An arginine on a strand of the target was the most distinctive residue of this site, offering a positive charge, a long side chain to pack against and a backbone open to hydrogen bonding. The target was a TNase-like domain-containing protein from Gammaproteobacteria, and the binder a three-helix minibinder of 69 residues.

Target sequence: MFKTHPLNTLFLSLIVSTKACFGEESLPVFARVVSVYDGDTFRVDIESWPRFLGKDLPIRVKGVDTPEMKGKCLLERKKAREAKEYTTYFLKSSKTVTLSNLERGKFFRVLADVEVAGRNLSRELIERELGVPY

Starting binder: MSKFEKKLYKELKKYRKKVKKRGKKDPELMAAFEKARQAVIDATENGAYLDIVVALYLVFKALAEELLQ

Predicted structure:
């Protein structure tokens, strides 16, 4: 007896339904912060994902560009440290962060909308003049 | 091709090789497995969000494991 027959039909129906939602916001993905590199870049673990995909995953925050930590002038370096400090504070205000609309970034990063407690990190950074819209 | 896509395609190839070598002889299950593999590839190439791609991969993996039991 083909014990996978009903299971295959259900799974394929779910796959087709999911594909029909392309272009809509994805369901939220919960992650734990591993480390913060700067104001718009950090690394996470996504426990709900297979380990080879979800461990130590570099995240780039969508919609904002923060100053570079290795900027040439003192003001840029100061703003970069402030942005990193705020992002660290924001991300650590909860055990987990919410990632959505996860896209492939250049090289080794994953682009995501980042939220904690309903607050969007990109928006918070821009409002505090720690980054610019990007 | 991104690092994410390289890791994913490497896993698809690994399971397909195992299934072809040691999998049960079950044509309907094998057809479902190949369809699930293609669905992962198609979603990835069409730019689907990564959580969707991961969900499709988990379906593929479940079918592979069933064939390898």
């Amino acid at each position: 007896m083909f014990k996978t027959h009903p299971l295959n039909t259900l799974f394929l129906s779910l796959i087709v339904s999911t594909k029909a939602c392309f272009g809509e916001e994805s369901l939220p993905v919960f992650a734990r912060v591993v480390s913060v590199y700067d104001g718009d870049t950090f690394r996470v673990d996504i426990e709900s994902w297979p380990r080879f995909l979800g461990k130590d995953l570099p995240i780039r925050v969508k919609g904002v560009d923060t100053p570079e930590m290795k900027g040439k002038c003192l003001l840029e370096r100061k703003k970069a440290r402030e942005a990193k400090e705020y992002t660290t504070y924001f991300l650590k205000s909860s055990k987990t962060v919410t990632l959505s609309n996860l896209e492939r970034g250049k090289f080794f990063r994953v682009l995501a909308d980042v939220e904690v407690a309903g607050r969007n990190l990109s928006r918070e950074l821009i409002e505090r003049e720690l980054g610019v819209p990007y | 091709m991104s690092k994410f896509e390289k890791k994913l395609y490497k896993e698809l190839k690994k399971y397909r090789k195992k299934v072809k070598k040691r999998g049960k002889k079950d044509p309907e299950l094998m057809a479902a497995f190949e369809k699930a593999r293609q669905a992962v590839i198609d979603a990835t190439e069409n730019g689907a969000y990564l959580d969707i791609v991961v969900a499709l991969y988990l379906v593929f993996k479940a079918l592979a494991e069933e064939l390898l039991q």

All structures and outcomes here were computed from models of the interface, and none was measured.

## Mutant 1: A39E+L58K

The binder's A39, in helix 2, had no steady target contact, while L58, in helix 3, rested on the target's P50. The mutant's affinity was estimated to be higher than that of the starting design, making it the current lead. E39 found no partner, but K58 hydrogen-bonded to the target's S48 backbone. That bond may have outweighed contacts lost by binder K7 and D51, though neither change was tested alone.

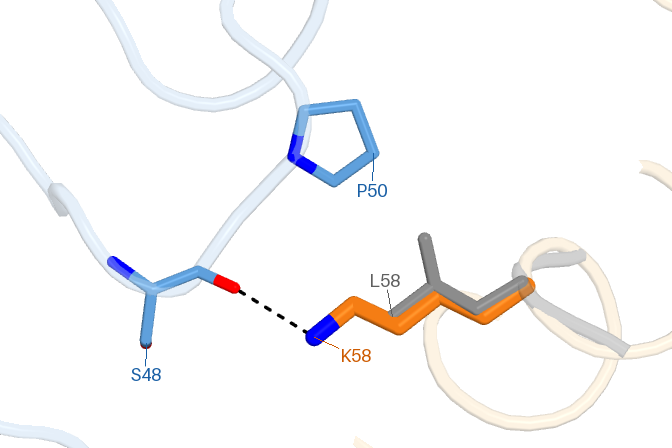
L58K beside target S48 and P50, with the old side chain gray, the new one orange and target residues blue, as in all the close-ups. In every panel, a dashed line is a polar contact in that particular model; only those that persist from model to model count as bonds in the text.

## Mutant 2: L50E

Binder L50, in helix 3, lay against target L102, E103, R104 and V110 and shared a backbone hydrogen bond with L102. After L50E, predicted affinity was far lower. The binder could no longer be placed reliably, probably because a carboxylate is costly to bury among greasy side chains.

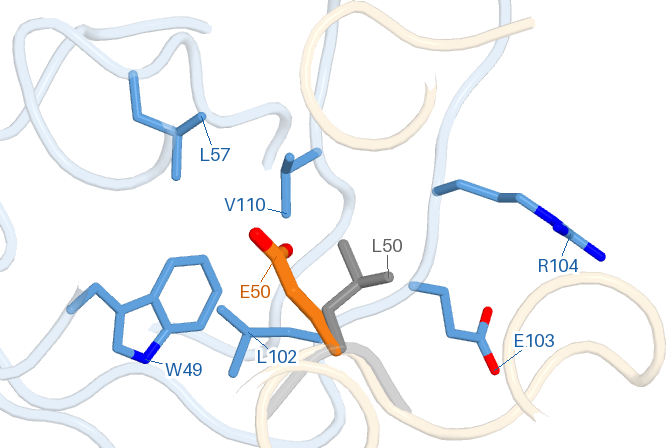
L50E laid onto the earlier pose, among target L102, E103, R104 and V110.

## Mutant 3: V59E

In the current lead, V59 of helix 3 had no consistent target contact. Modelled engagement intensified with V59E, and this mutant became the lead. The glutamate had no steady partner either, so the contacts did not explain the gain.

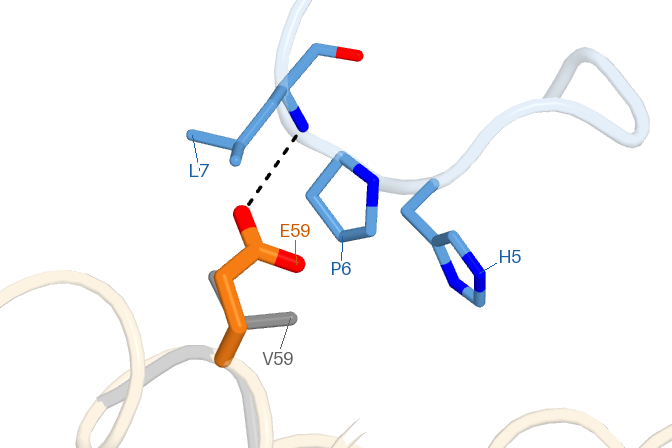
V59E with target H5, P6 and L7, the old binder laid onto the new pose.

## Mutant 4: E5W

The binder's E5, in helix 1, leaned on target R104 and formed a salt bridge with it. The computed verdict on E5W was sharply reduced binding. Tryptophan still lay against the arginine, but without the salt bridge, suggesting that charge mattered more here than contact surface.

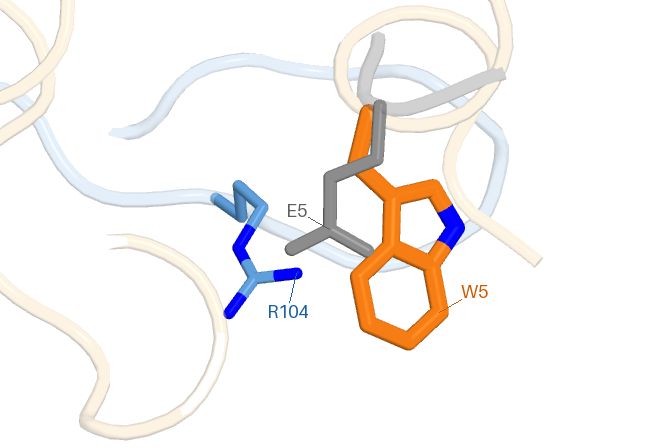
E5W beside target R104.

## Mutant 5: D51G

D51, in helix 3, hydrogen-bonded to target S26 and the backbone of L27. In the model, D51G strongly disfavored binding. Glycine only grazed target W49, and the binder's neighboring Y49 lost touch with S26. In this setting, apparently, nothing compensated for the missing bonds.

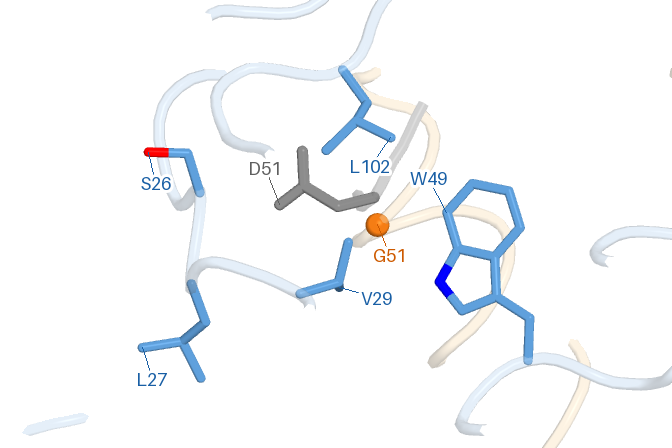
D51G with target S26, L27, V29, W49 and L102.

## Mutant 6: Y49D+A55E

Binder Y49, in the loop before helix 3, rested on target S26, N101 and E103; A55 had no steady partner. This mutant's affinity was estimated to be far below the current lead's. D49 kept touching N101 but sat near the like charge of E103, E55 found no partner, and L50 lost contact with target W49. Repulsion and lost packing plausibly both contributed in this pose.

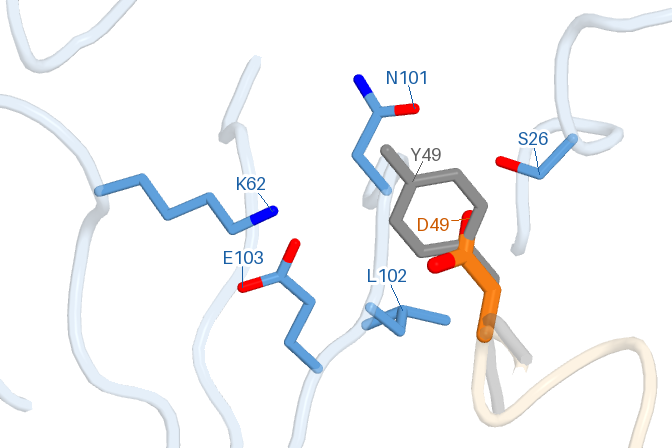
Y49D among target S26, K62, N101, L102 and E103.

## Mutant 7: K7R+E59S

In the current lead, K7 of helix 1 lay against target F52 and hydrogen-bonded to its backbone, while E59 had no steady contact. After K7R+E59S, predicted affinity was about the same, and the lead was kept. Arginine, similarly long and positive, reproduced both lysine contacts, and S59 stayed unengaged.

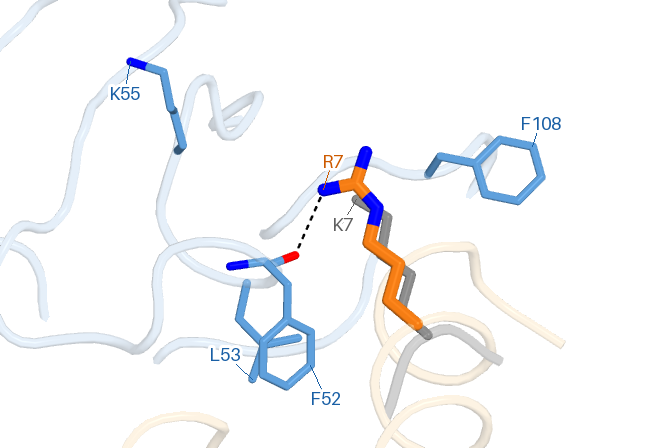
K7R beside target F52, L53, K55 and F108.

## Mutant 8: T44D+Y49D+D51G+A55E

Binder T44, in helix 2, hydrogen-bonded through its backbone to target R104. Y49 touched S26, N101 and E103, D51 bonded to S26 and L27, and A55 had no regular partner. Computed engagement intensified, and all four changes entered the current lead.

The pose shifted. D44 kept the backbone bond and added a salt bridge to R104. D49 now hydrogen-bonded to the backbones of target N101 and L102, E55 rested on L27, and G51 made only glancing contacts. In helix 1, K3 gained packing and a backbone bond with target F107, and F4 reached L57.

Three of these changes had fared badly in mutants 5 and 6. Perhaps removing D51 made room for the shift and kept two aspartates from crowding each other, or perhaps the new salt bridge paid for the rest. No single change could be credited.

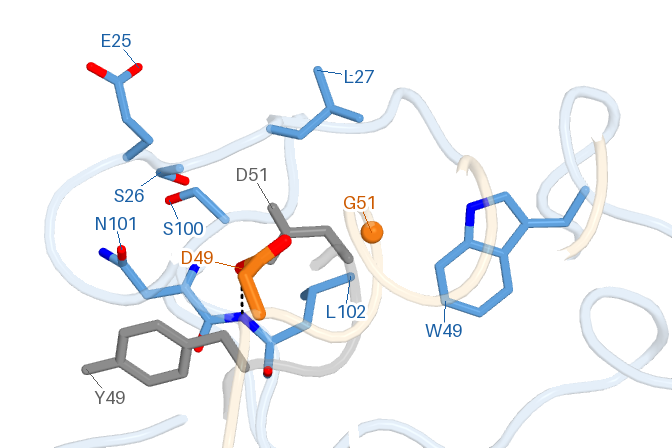
Y49D and D51G with target S26, L27, W49, N101 and L102.

## Mutant 9: K3N+V54A+E55N+L56A

K3 touched target F107 and F108 and bonded to the F107 backbone. In helix 3, V54 rested on target W49 and E55 on L27, while L56 had no steady contact. The predicted verdict was much reduced binding. A54 still met W49, but N3 kept only F108, N55 left L27, and F4 lost L57 and V110. A few gains elsewhere apparently could not offset this scattered loss of packing.

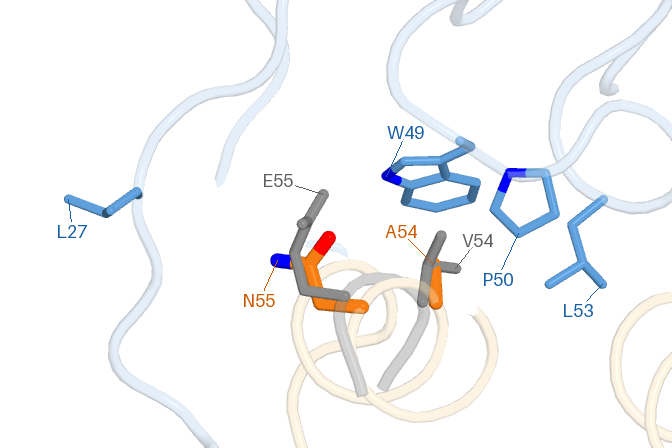
V54A and E55N with target L27, W49, P50 and L53.

## Mutant 10: Y57W+K58N

Y57, in helix 3, lay on target P50 and F52, and K58 bonded to the S48 backbone. Together, the changes heavily disfavored modelled binding. W57 retained both partners, but N58 merely brushed P50, and binder K3 and F4 lost some packing. Asparagine was probably too short to reach S48, although the bulkier tryptophan could also have disturbed the fit.

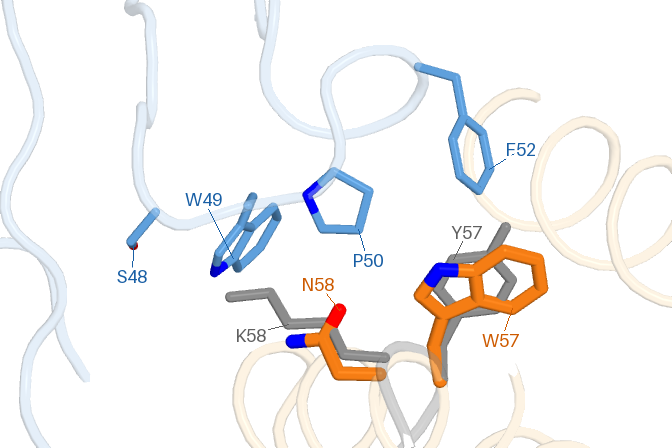
Y57W and K58N with target S48, W49, P50 and F52.

## Mutant 11: E5R

Binder E5 still formed its salt bridge with target R104. The E5R mutant's affinity was estimated to be far lower than the current lead's. Two positive charges now faced each other, while K3 lost target F107 and F4 lost L57. As with E5W, the likeliest cause was the missing acid, here compounded by repulsion.

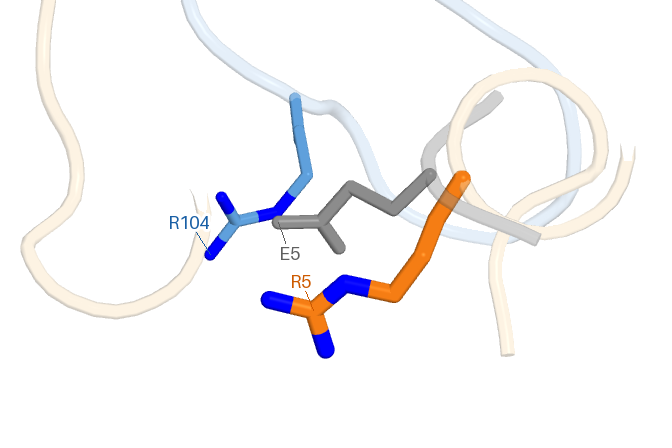
E5R beside target R104.

## Mutant 12: L8I+D49H

L8, in helix 1, only skimmed target F52 and L53, whereas D49 bonded to the N101 and L102 backbones. After L8I+D49H, predicted affinity fell steeply. The pose moved: I8 met L53, H49 turned to the backbone of target E24, and E59 paired with target K19. Meanwhile L50 lost both its packing and its backbone bond with L102, which the new contacts seemingly could not replace.

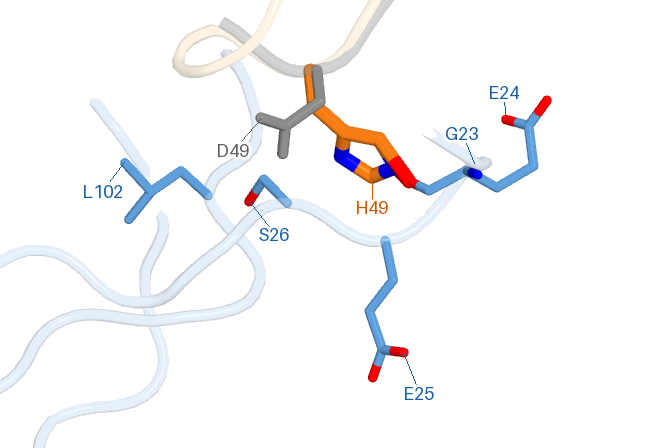
D49H with target E24, E25, S26 and L102, the old binder laid onto the new pose.

## Mutant 13: F4T

Binder F4, in helix 1, nestled among target W49, L53, L57 and V110. Modelled engagement waned greatly with F4T. Threonine scarcely reached the last three, and binder K3, D44 and L50 each lost a contact. The large ring had probably both filled this hydrophobic patch and steadied the surrounding interface.

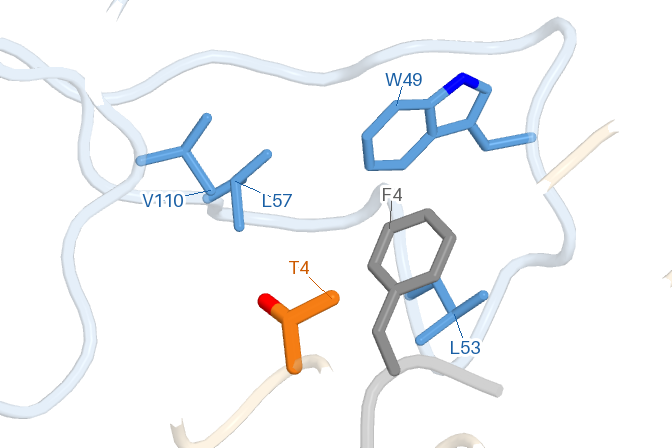
F4T among target W49, L53, L57 and V110.

## Mutant 14: S2Y+F4I+A43I+A48Y

Binder S2, near the N-terminus, and A43, in helix 2, only grazed the target, R104 included. F4 filled its hydrophobic patch, and loop residue A48 touched target F22 and bonded through its backbone to R104. The computed verdict was greatly reduced binding. Y2 gained packing on R104 and G105, I43 made no steady contact, and Y48 kept the bond but lost F22. I4 touched only L53 and R104. Losing the phenylalanine was a plausible cause, given F4T, but was not isolated.

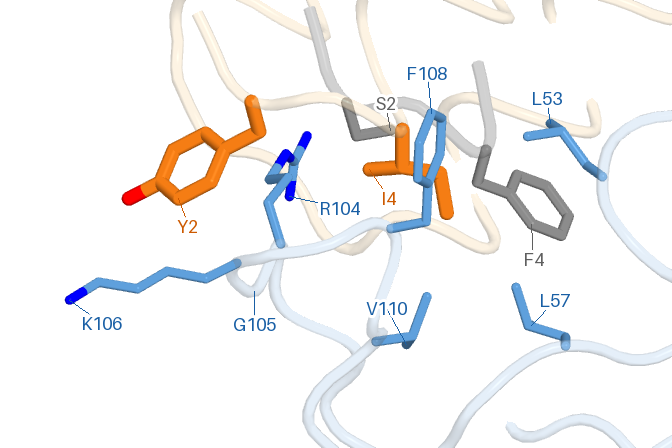
F4I and S2Y with target L53, L57, R104, G105 and V110.

## Mutant 15: K3N+K7R+L50A+Y57N

Binder K3 held target F107 and F108, K7 touched F52, L50 sat against L102, E103, R104 and V110, and Y57 covered P50 and F52. This combination strongly disfavored predicted binding. No trustworthy pose emerged. Shrinking L50 and Y57 presumably removed too much hydrophobic surface, though individual effects could not be separated.

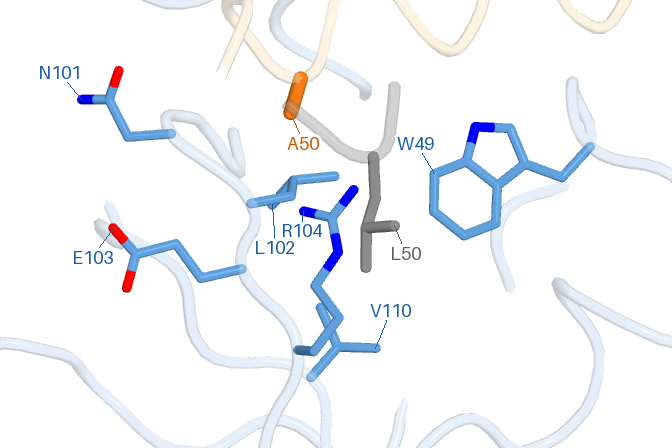
L50A laid onto the earlier pose, with target W49, L102, E103, R104 and V110.

## Mutant 16: E5Q+A48K+I52N+Y57K

Binder E5 and A48 both engaged target R104, I52 of helix 3 touched E25, and Y57 lay on P50 and F52. The mutant's affinity was estimated to be far below the current lead's. The model gave no dependable placement, so any reason was tentative: the changes neutralized an acid and added a positive charge near R104, and replaced two packing side chains with polar ones.

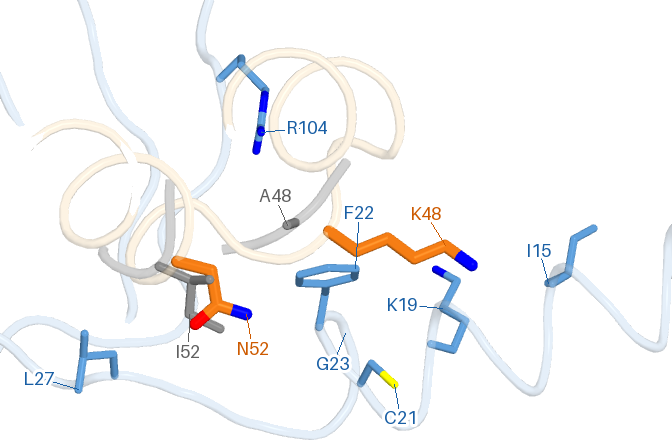
I52N and A48K laid onto the earlier pose, with target K19, F22, L27 and R104.

## What the target wants

The best design was mutant 8, carrying A39E+T44D+Y49D+D51G+A55E+L58K+V59E. Its interface was confidently modelled, and its predicted binding was far better than the starting design's.

Final binder: MSKFEKKLYKELKKYRKKVKKRGKKDPELMAAFEKARQEVIDADENGADLGIVVELYKEFKALAEELLQ

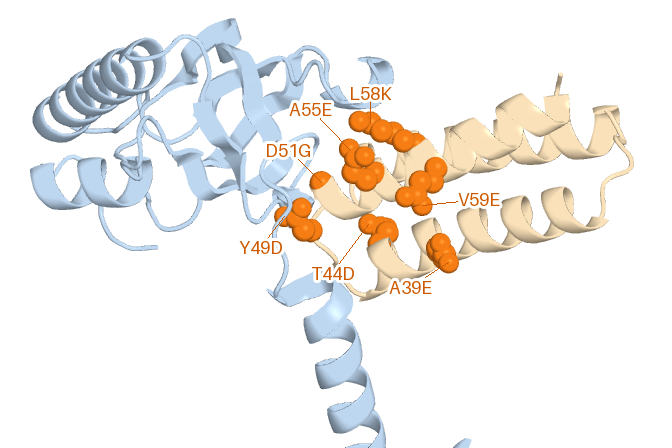
The whole final complex, with the target pale blue, the binder pale orange and side chains that differ from the start as orange spheres.

The predictions favored acids around target R104, clearly at binder position 5 and, with less direct evidence, at 44. They favored a large aromatic at 4 against target W49, L53, L57 and V110, and leucine at 50 against L102 and V110. These contacts had the firmest support from single changes.

Combined changes suggested keeping K3 on target F107, Y57 on P50 and F52, and a long hydrogen-bond donor at 58 for the S48 backbone. Position 7 appeared to accept lysine or arginine. D49, G51 and E55 were favored only as a set with D44, so they are best carried together.

The predictions argued against a neutral or positive replacement for E5, a smaller side chain at 4, a buried charge at 50, and changes that pulled the binder off the target's L102 backbone.